User: How can a small binder cover a site that mixes oily side chains with many charged ones, burying the first without stranding the second? The target is a bacterial DivIVA domain-containing protein, and the binder is a 79-residue helical miniprotein.

Target: MTKKIGLHIGGRRFDVDVEDDFARFLEHEMSKDFNIDGNNDLKLLLHAYVRKIHERYMQEQKIEEITKKLENLE

Starting binder: YSEEELFKHLVYLARAQPLRKIYLELAEEYAEKAKNEKSKKKVKEYVEKMFGYLYKMAKLVPFGISPEEIVRRKKKVLQ

This is the structural model for those sequences.
Amino acid sequence: MTKKIGLHIGGRRFDVDVEDDFARFLEHEMSKDFNIDGNNDLKLLLHAYVRKIHERYMQEQKIEEITKKLENLE
Amino acid sequence: YSEEELFKHLVYLARAQPLRKIYLELAEEYAEKAKNEKSKKKVKEYVEKMFGYLYKMAKLVPFGISPEEIVRRKKKVLQ
């Protein structure tokens, strides 16, 4: 079963269709950066996008840390 | 890129995030086991499992560290 999830950004509505389990997760994630029930300016969208990219960067740094430490193992 | 494209890409990133986190955590657990293990056979086993989870993580999305880079690093560590 799918559910329509979205936001008002810059006075426009943007939606995606997602399965129920992901919809619950997505609403939680979007509430961190957005007003789910109100209009969000474009600056908030850009902020949310940069935040997700930063999370990705931190994951890549962890991968580098892990692999470099193992290069010195027997 | 339009606002719609940015929003859809944000949703795409969010979709991959939970499974990427799980695979990275499993990889970290096996890396720690390898560091604390005295048996060379078990160390190799744990390192292979760690890289297995990193490979799965890298295949989830087309950007970030590539699956091919994971294979290259695995060969360097295991020699």

Advisor: We can compare variants, each against the best design so far. Structures and effects on binding alike are computed, and none has been tested experimentally. Mutated residues always belong to the binder, and the partners they touch to the target.

User: In helix 1, Arg15 forms a salt bridge with target Glu19 and touches Phe22, while Lys35 lies near target Lys69. What do R15M and K35L do?

Advisor: They are predicted to destabilize the complex greatly. No reliable binding arrangement emerges. Losing the salt bridge may outweigh relieving the repulsion between lysines.

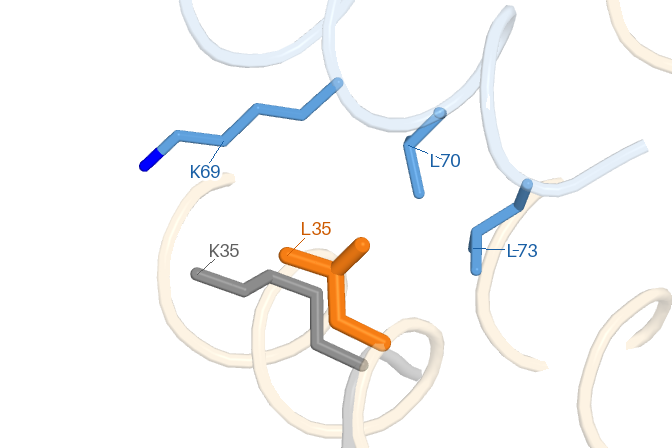
K35L near target Lys69, Leu70 and Leu73, with the old side chain gray, the new one orange and target residues blue. In every panel, a dashed line is a polar contact in that particular model; only those that persist from model to model count as bonds in the text.

User: And E4V with R73A? Glu4 touches Phe14, and Arg73 in helix 3 pairs with Glu64 and hydrogen-bonds to Thr67.

Advisor: Predicted affinity decreases. Val4 still meets Phe14, but Ala73 only grazes Thr67, so the missing polar bonds are the likelier cause.

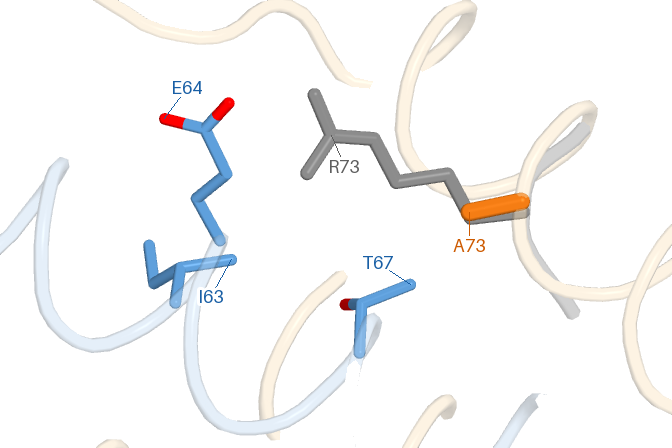
R73A beside target Ile63, Glu64 and Thr67.

User: What about R15V, again at the Glu19 bridge, with I65V? Loop residue Ile65 touches Ile63 and Glu60, bonding to the latter through its backbone.

Advisor: This is a far poorer predicted binder. It cannot be placed with confidence, perhaps again for want of Arg15.

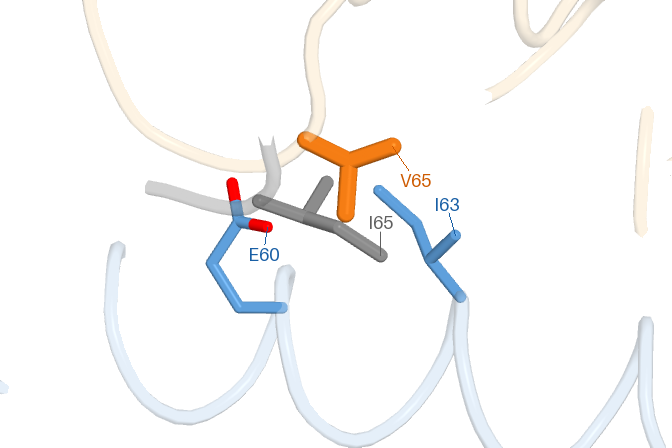
I65V beside target Glu60 and Ile63.

User: Val11 sits against Val16, Phe22 and Leu26, while Arg20 bonds to Gln59 and Glu60 near Arg56. How do V11I and R20P fare?

Advisor: Predicted affinity decreases sharply. With no dependable model, the cause is uncertain: proline could disrupt helix 1, or isoleucine could crowd its neighbors.

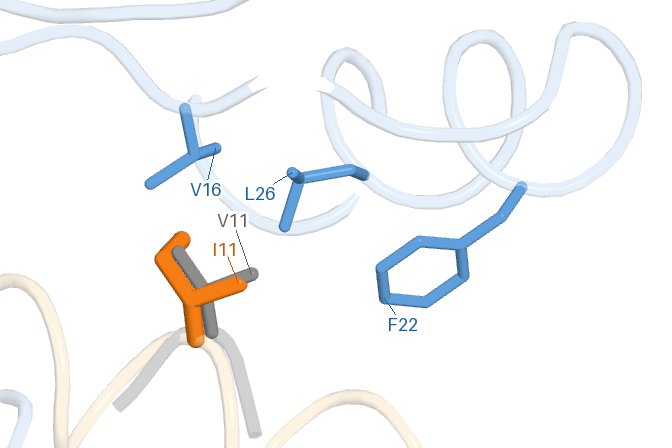
V11I among target Val16, Phe22 and Leu26.

User: Gln17 hydrogen-bonds to Lys52. What if Q17R accompanies R15M at the Glu19 bridge?

Advisor: The pair is predicted to destabilize the complex severely. All three variants lacking Arg15 have no convincing fit, which implicates it without isolating it.

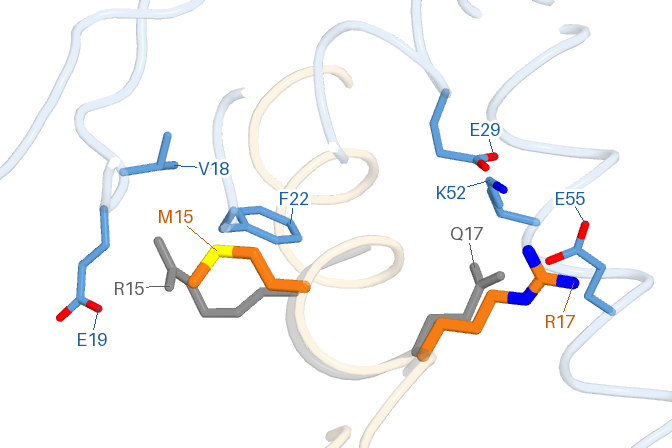
Q17R and R15M with target Glu19, Phe22 and Lys52.

User: Leu13 rests on Tyr49, and Phe51 in helix 2 on Thr67. What about L13S with F51Y?

Advisor: Predicted affinity is about unchanged, so the starting design stays. Tyr51 keeps the Thr67 contact, while Ser13 leaves Tyr49 and only brushes Arg56, suggesting that Leu13 contributes little.

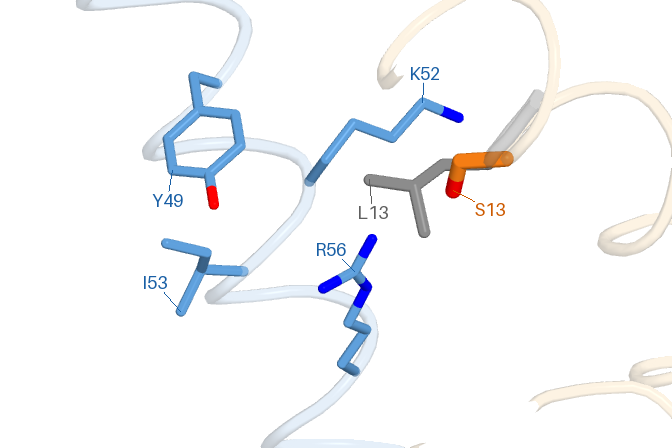
L13S near target Tyr49, Lys52 and Arg56.

User: Leu10 touches Phe34, Ala48 and Lys52, the partner of binder Gln17. What do L10F and Q17L do?

Advisor: Predicted affinity increases greatly, and both mutations carry forward. Phe10 additionally reaches Met30 and Tyr49. Leu17 lies along Lys52, Glu55 and Arg56, with a backbone hydrogen bond to Gln59. Either may bury more nonpolar surface, since even charged side chains have hydrocarbon stems.

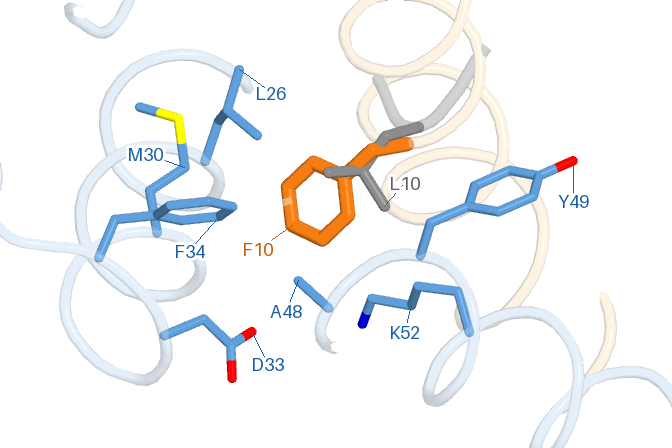
L10F among target Met30, Phe34, Tyr49 and Lys52.

User: Ala14 scarcely reaches Phe22, Phe25, Leu26 and Lys52, and Leu24 touches Gln59 and Lys62. How about A14T with L24I?

Advisor: They are predicted to stabilize the complex and join the best design so far. Thr14 settles against Phe22, Phe25, Leu26 and Glu29, and Ile24 adds Ile63. These beta-branched side chains plausibly fill small gaps.

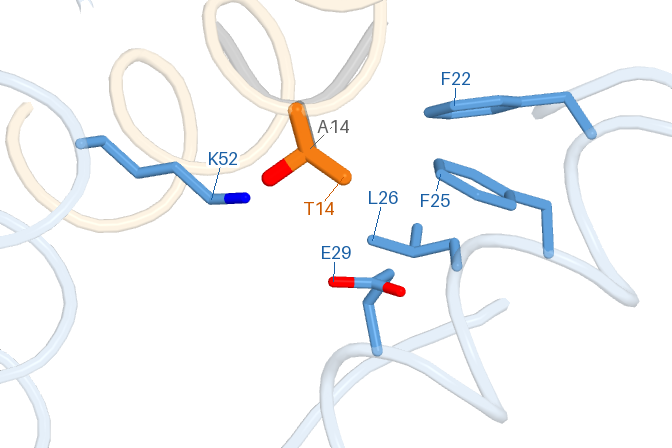
A14T beside target Phe22, Phe25, Leu26 and Glu29.

User: What happens at those same contacts with T14F and I24L?

Advisor: The variant is a much poorer predicted binder, with no trustworthy placement. Leu24 fits in earlier designs, so the likelier problem is a ring too large for position 14.

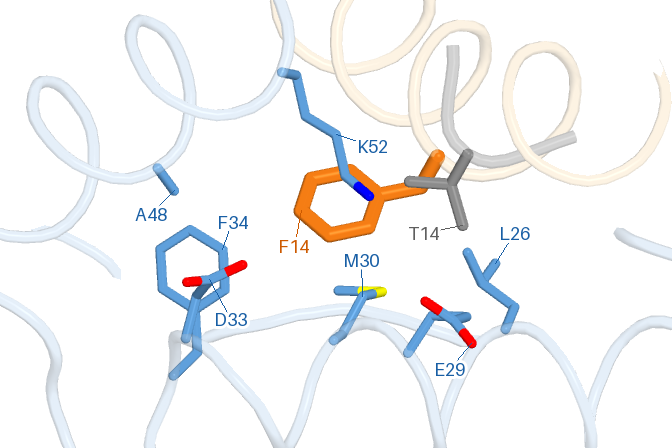
T14F near target Leu26, Glu29, Met30 and Lys52.

User: Arg20 bonds to Gln59 and Glu60, and Leu54 in helix 2 touches Ile63. What of R20K with L54E?

Advisor: Predicted affinity decreases. Lys20 keeps the salt bridge but loses the Gln59 hydrogen bond. Glu54 bonds to Thr67, which binder Arg73 releases. Putting a charge against oily Ile63 may also be costly.

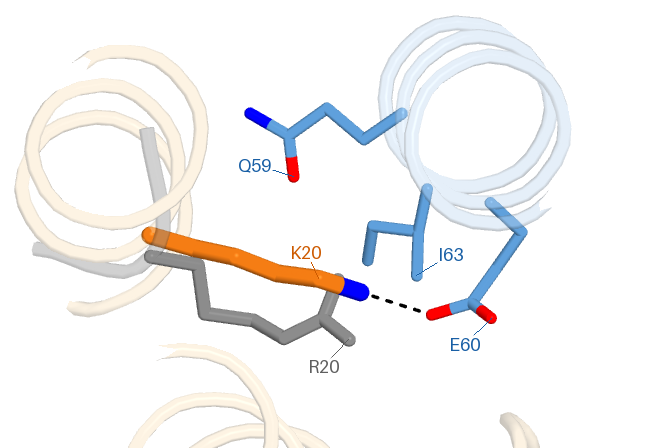
R20K beside target Gln59, Glu60 and Ile63.

User: Leu13 now touches Tyr49 and Lys52, while Glu28 pairs with Lys62 and touches Ile66. And L13F with E28N?

Advisor: Predicted affinity holds about steady, and neither is kept. Phe13 adds Ile53 and Arg56, while Asn28 keeps its neighbors without the salt bridge. Gain and loss may cancel.

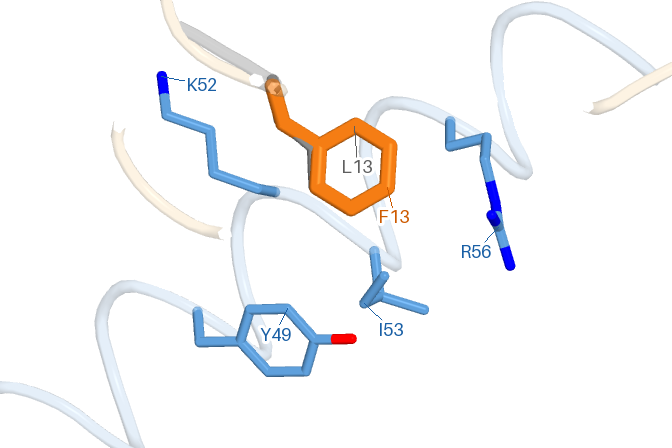
L13F beside target Tyr49, Lys52, Ile53 and Arg56.

User: What about E28M at that Lys62 bridge, with G64H, where the loop glycine just grazes Glu60?

Advisor: They are predicted to destabilize the complex strongly. Met28 loses the bridge, His64 meets Glu60, and binder Glu32, Val47 and Phe51 lose contacts. Since the previous variant tolerates losing that bridge, the loop may need glycine's flexibility.

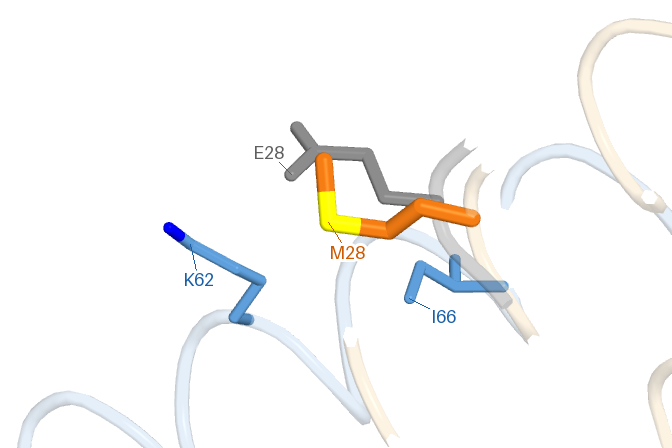
E28M beside target Lys62 and Ile66.

User: Glu3 touches Phe14 and Leu42, and Glu4 touches Phe14. How do E3M and E4I compare?

Advisor: This is a comparable predicted binder and is not adopted. The partners stay the same, perhaps because this helix end is too exposed to reward oily groups.

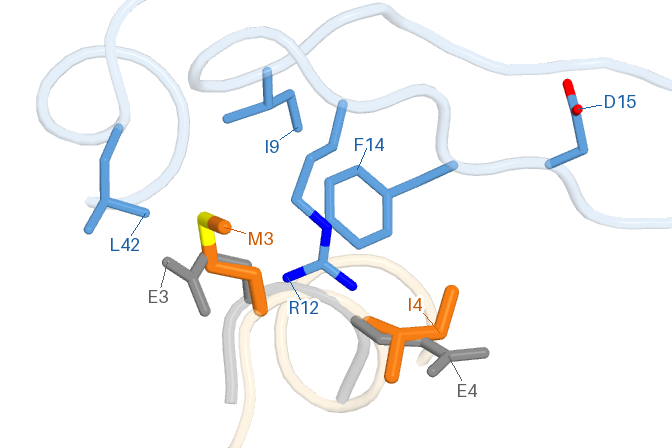
E3M and E4I near target Phe14 and Leu42.

User: Ile24 meets Gln59, Lys62 and Ile63, and Gly64 skims Glu60. What do I24Y and G64K do?

Advisor: Predicted affinity decreases steeply. Tyr24 loses Ile63, and Lys64 forms no salt bridge with Glu60. An ill-fitting ring or the loss of glycine could be responsible.

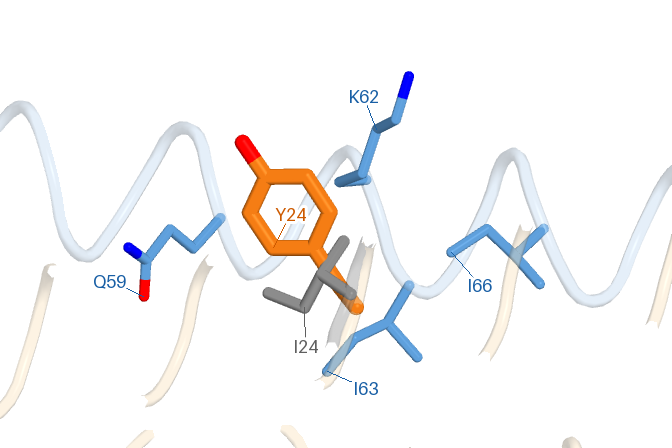
I24Y near target Gln59, Lys62, Ile63 and Ile66.

User: And R20M with I65V? Arg20 bonds to Gln59 and Glu60, while Ile65 rests on Ile63.

Advisor: The result is a far poorer predicted binder. Met20 touches Gln59 but makes neither polar bond, and Val65 keeps its backbone bond to Glu60 but leaves Ile63. Both losses may matter.

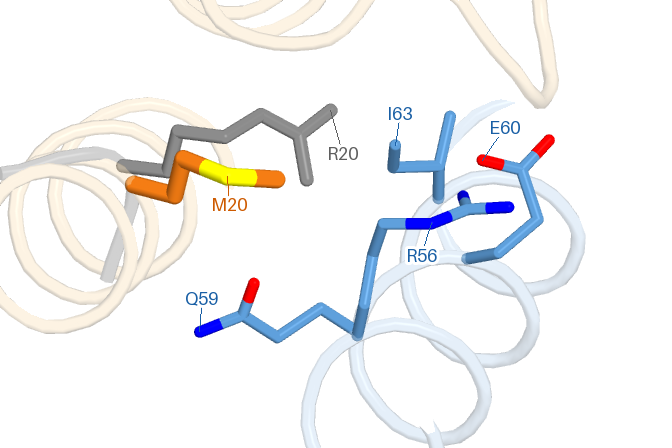
R20M near target Arg56, Gln59 and Glu60.

User: Terminal Tyr1 hardly reaches Tyr49, and Met50 in helix 2 touches Ile66 and Leu70. What about Y1M with M50S?

Advisor: Predicted affinity increases, and both are kept. Met1 stays peripheral and Ser50 touches only Leu70, but binder Leu17, Ala27 and Phe51 gain contacts with Gln59, Ile66 and Leu70, respectively. A smaller residue may let the helices settle closer, though the contacts leave the cause unclear.

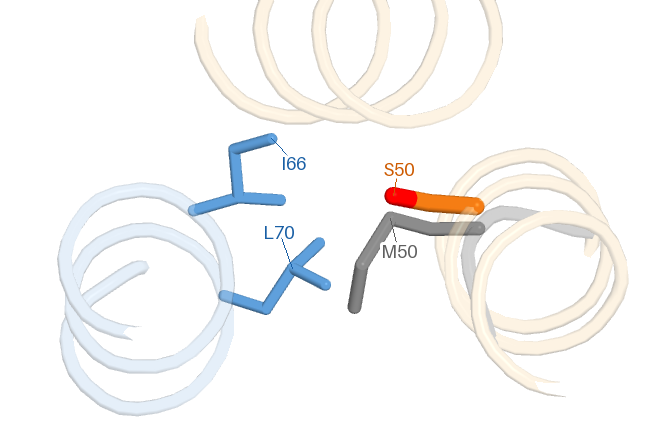
M50S beside target Ile66 and Leu70.

User: With Glu3 on Phe14 and Leu42, and Ser50 on Leu70, how do E3V and S50V fare?

Advisor: Predicted affinity is essentially the same, so neither carries forward. Val3 adds Ile9 and Val50 keeps Leu70, suggesting that serine itself is not required.

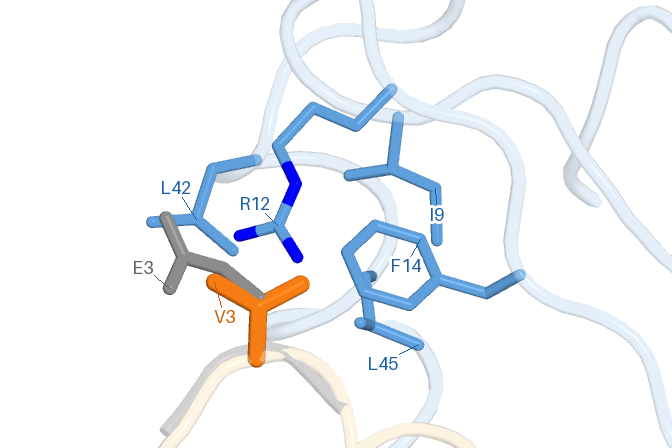
E3V near target Ile9, Phe14 and Leu42.

User: Leu6 touches Leu45 and Tyr49, and Lys35 now touches Leu73. What do L6V and K35R do?

Advisor: The predicted stability of the complex hardly changes, and neither is kept. Both retain their partners, as might be expected of conservative swaps, though Arg35 lies near positive Lys69.

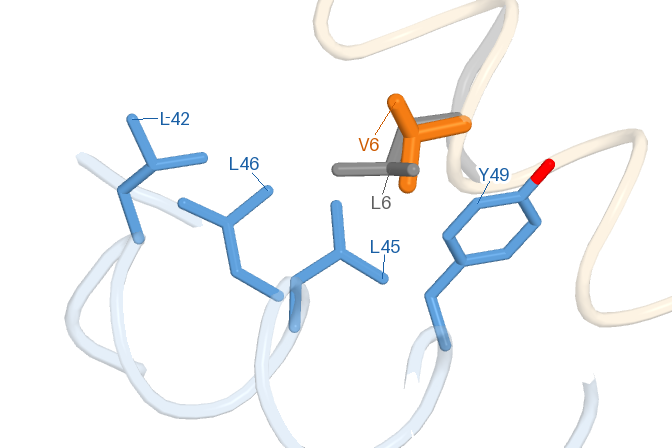
L6V near target Leu45, Leu46 and Tyr49.

User: Which design ranks highest overall?

Advisor: The one carrying Y1M, L10F, A14T, Q17L, L24I and M50S. It is a far better predicted binder than the start, with a confidently modeled interface.

Its sequence: MSEEELFKHFVYLTRALPLRKIYIELAEEYAEKAKNEKSKKKVKEYVEKSFGYLYKMAKLVPFGISPEEIVRRKKKVLQ

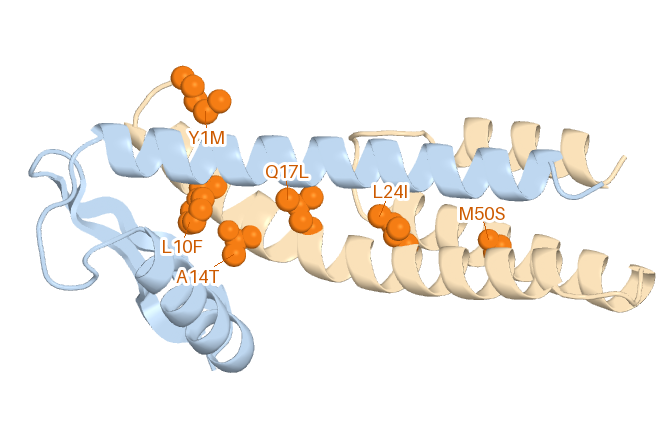
The whole complex, with the target pale blue, the binder pale orange and side chains that differ from the start as orange spheres.

User: What does this target want from a binder?

Advisor: The mutations come in pairs, so individual preferences are inferences. The predictions favor a snug, largely nonpolar face on binder helix 1: an aromatic ring at 10, leucine at 17, and compact branched residues at 11, 14 and 24. They also favor arginines at 15, 20 and 73, facing target Glu19, Glu60 and Glu64, and hydrophobic residues at 54 and 65 against target Ile63.

Binder positions 3, 4, 13 and 50 appear tolerant. The predictions argue against removing those arginines, putting large rings at 14 or 24, placing proline at 20 or a charge at 54, and replacing the loop's Gly64.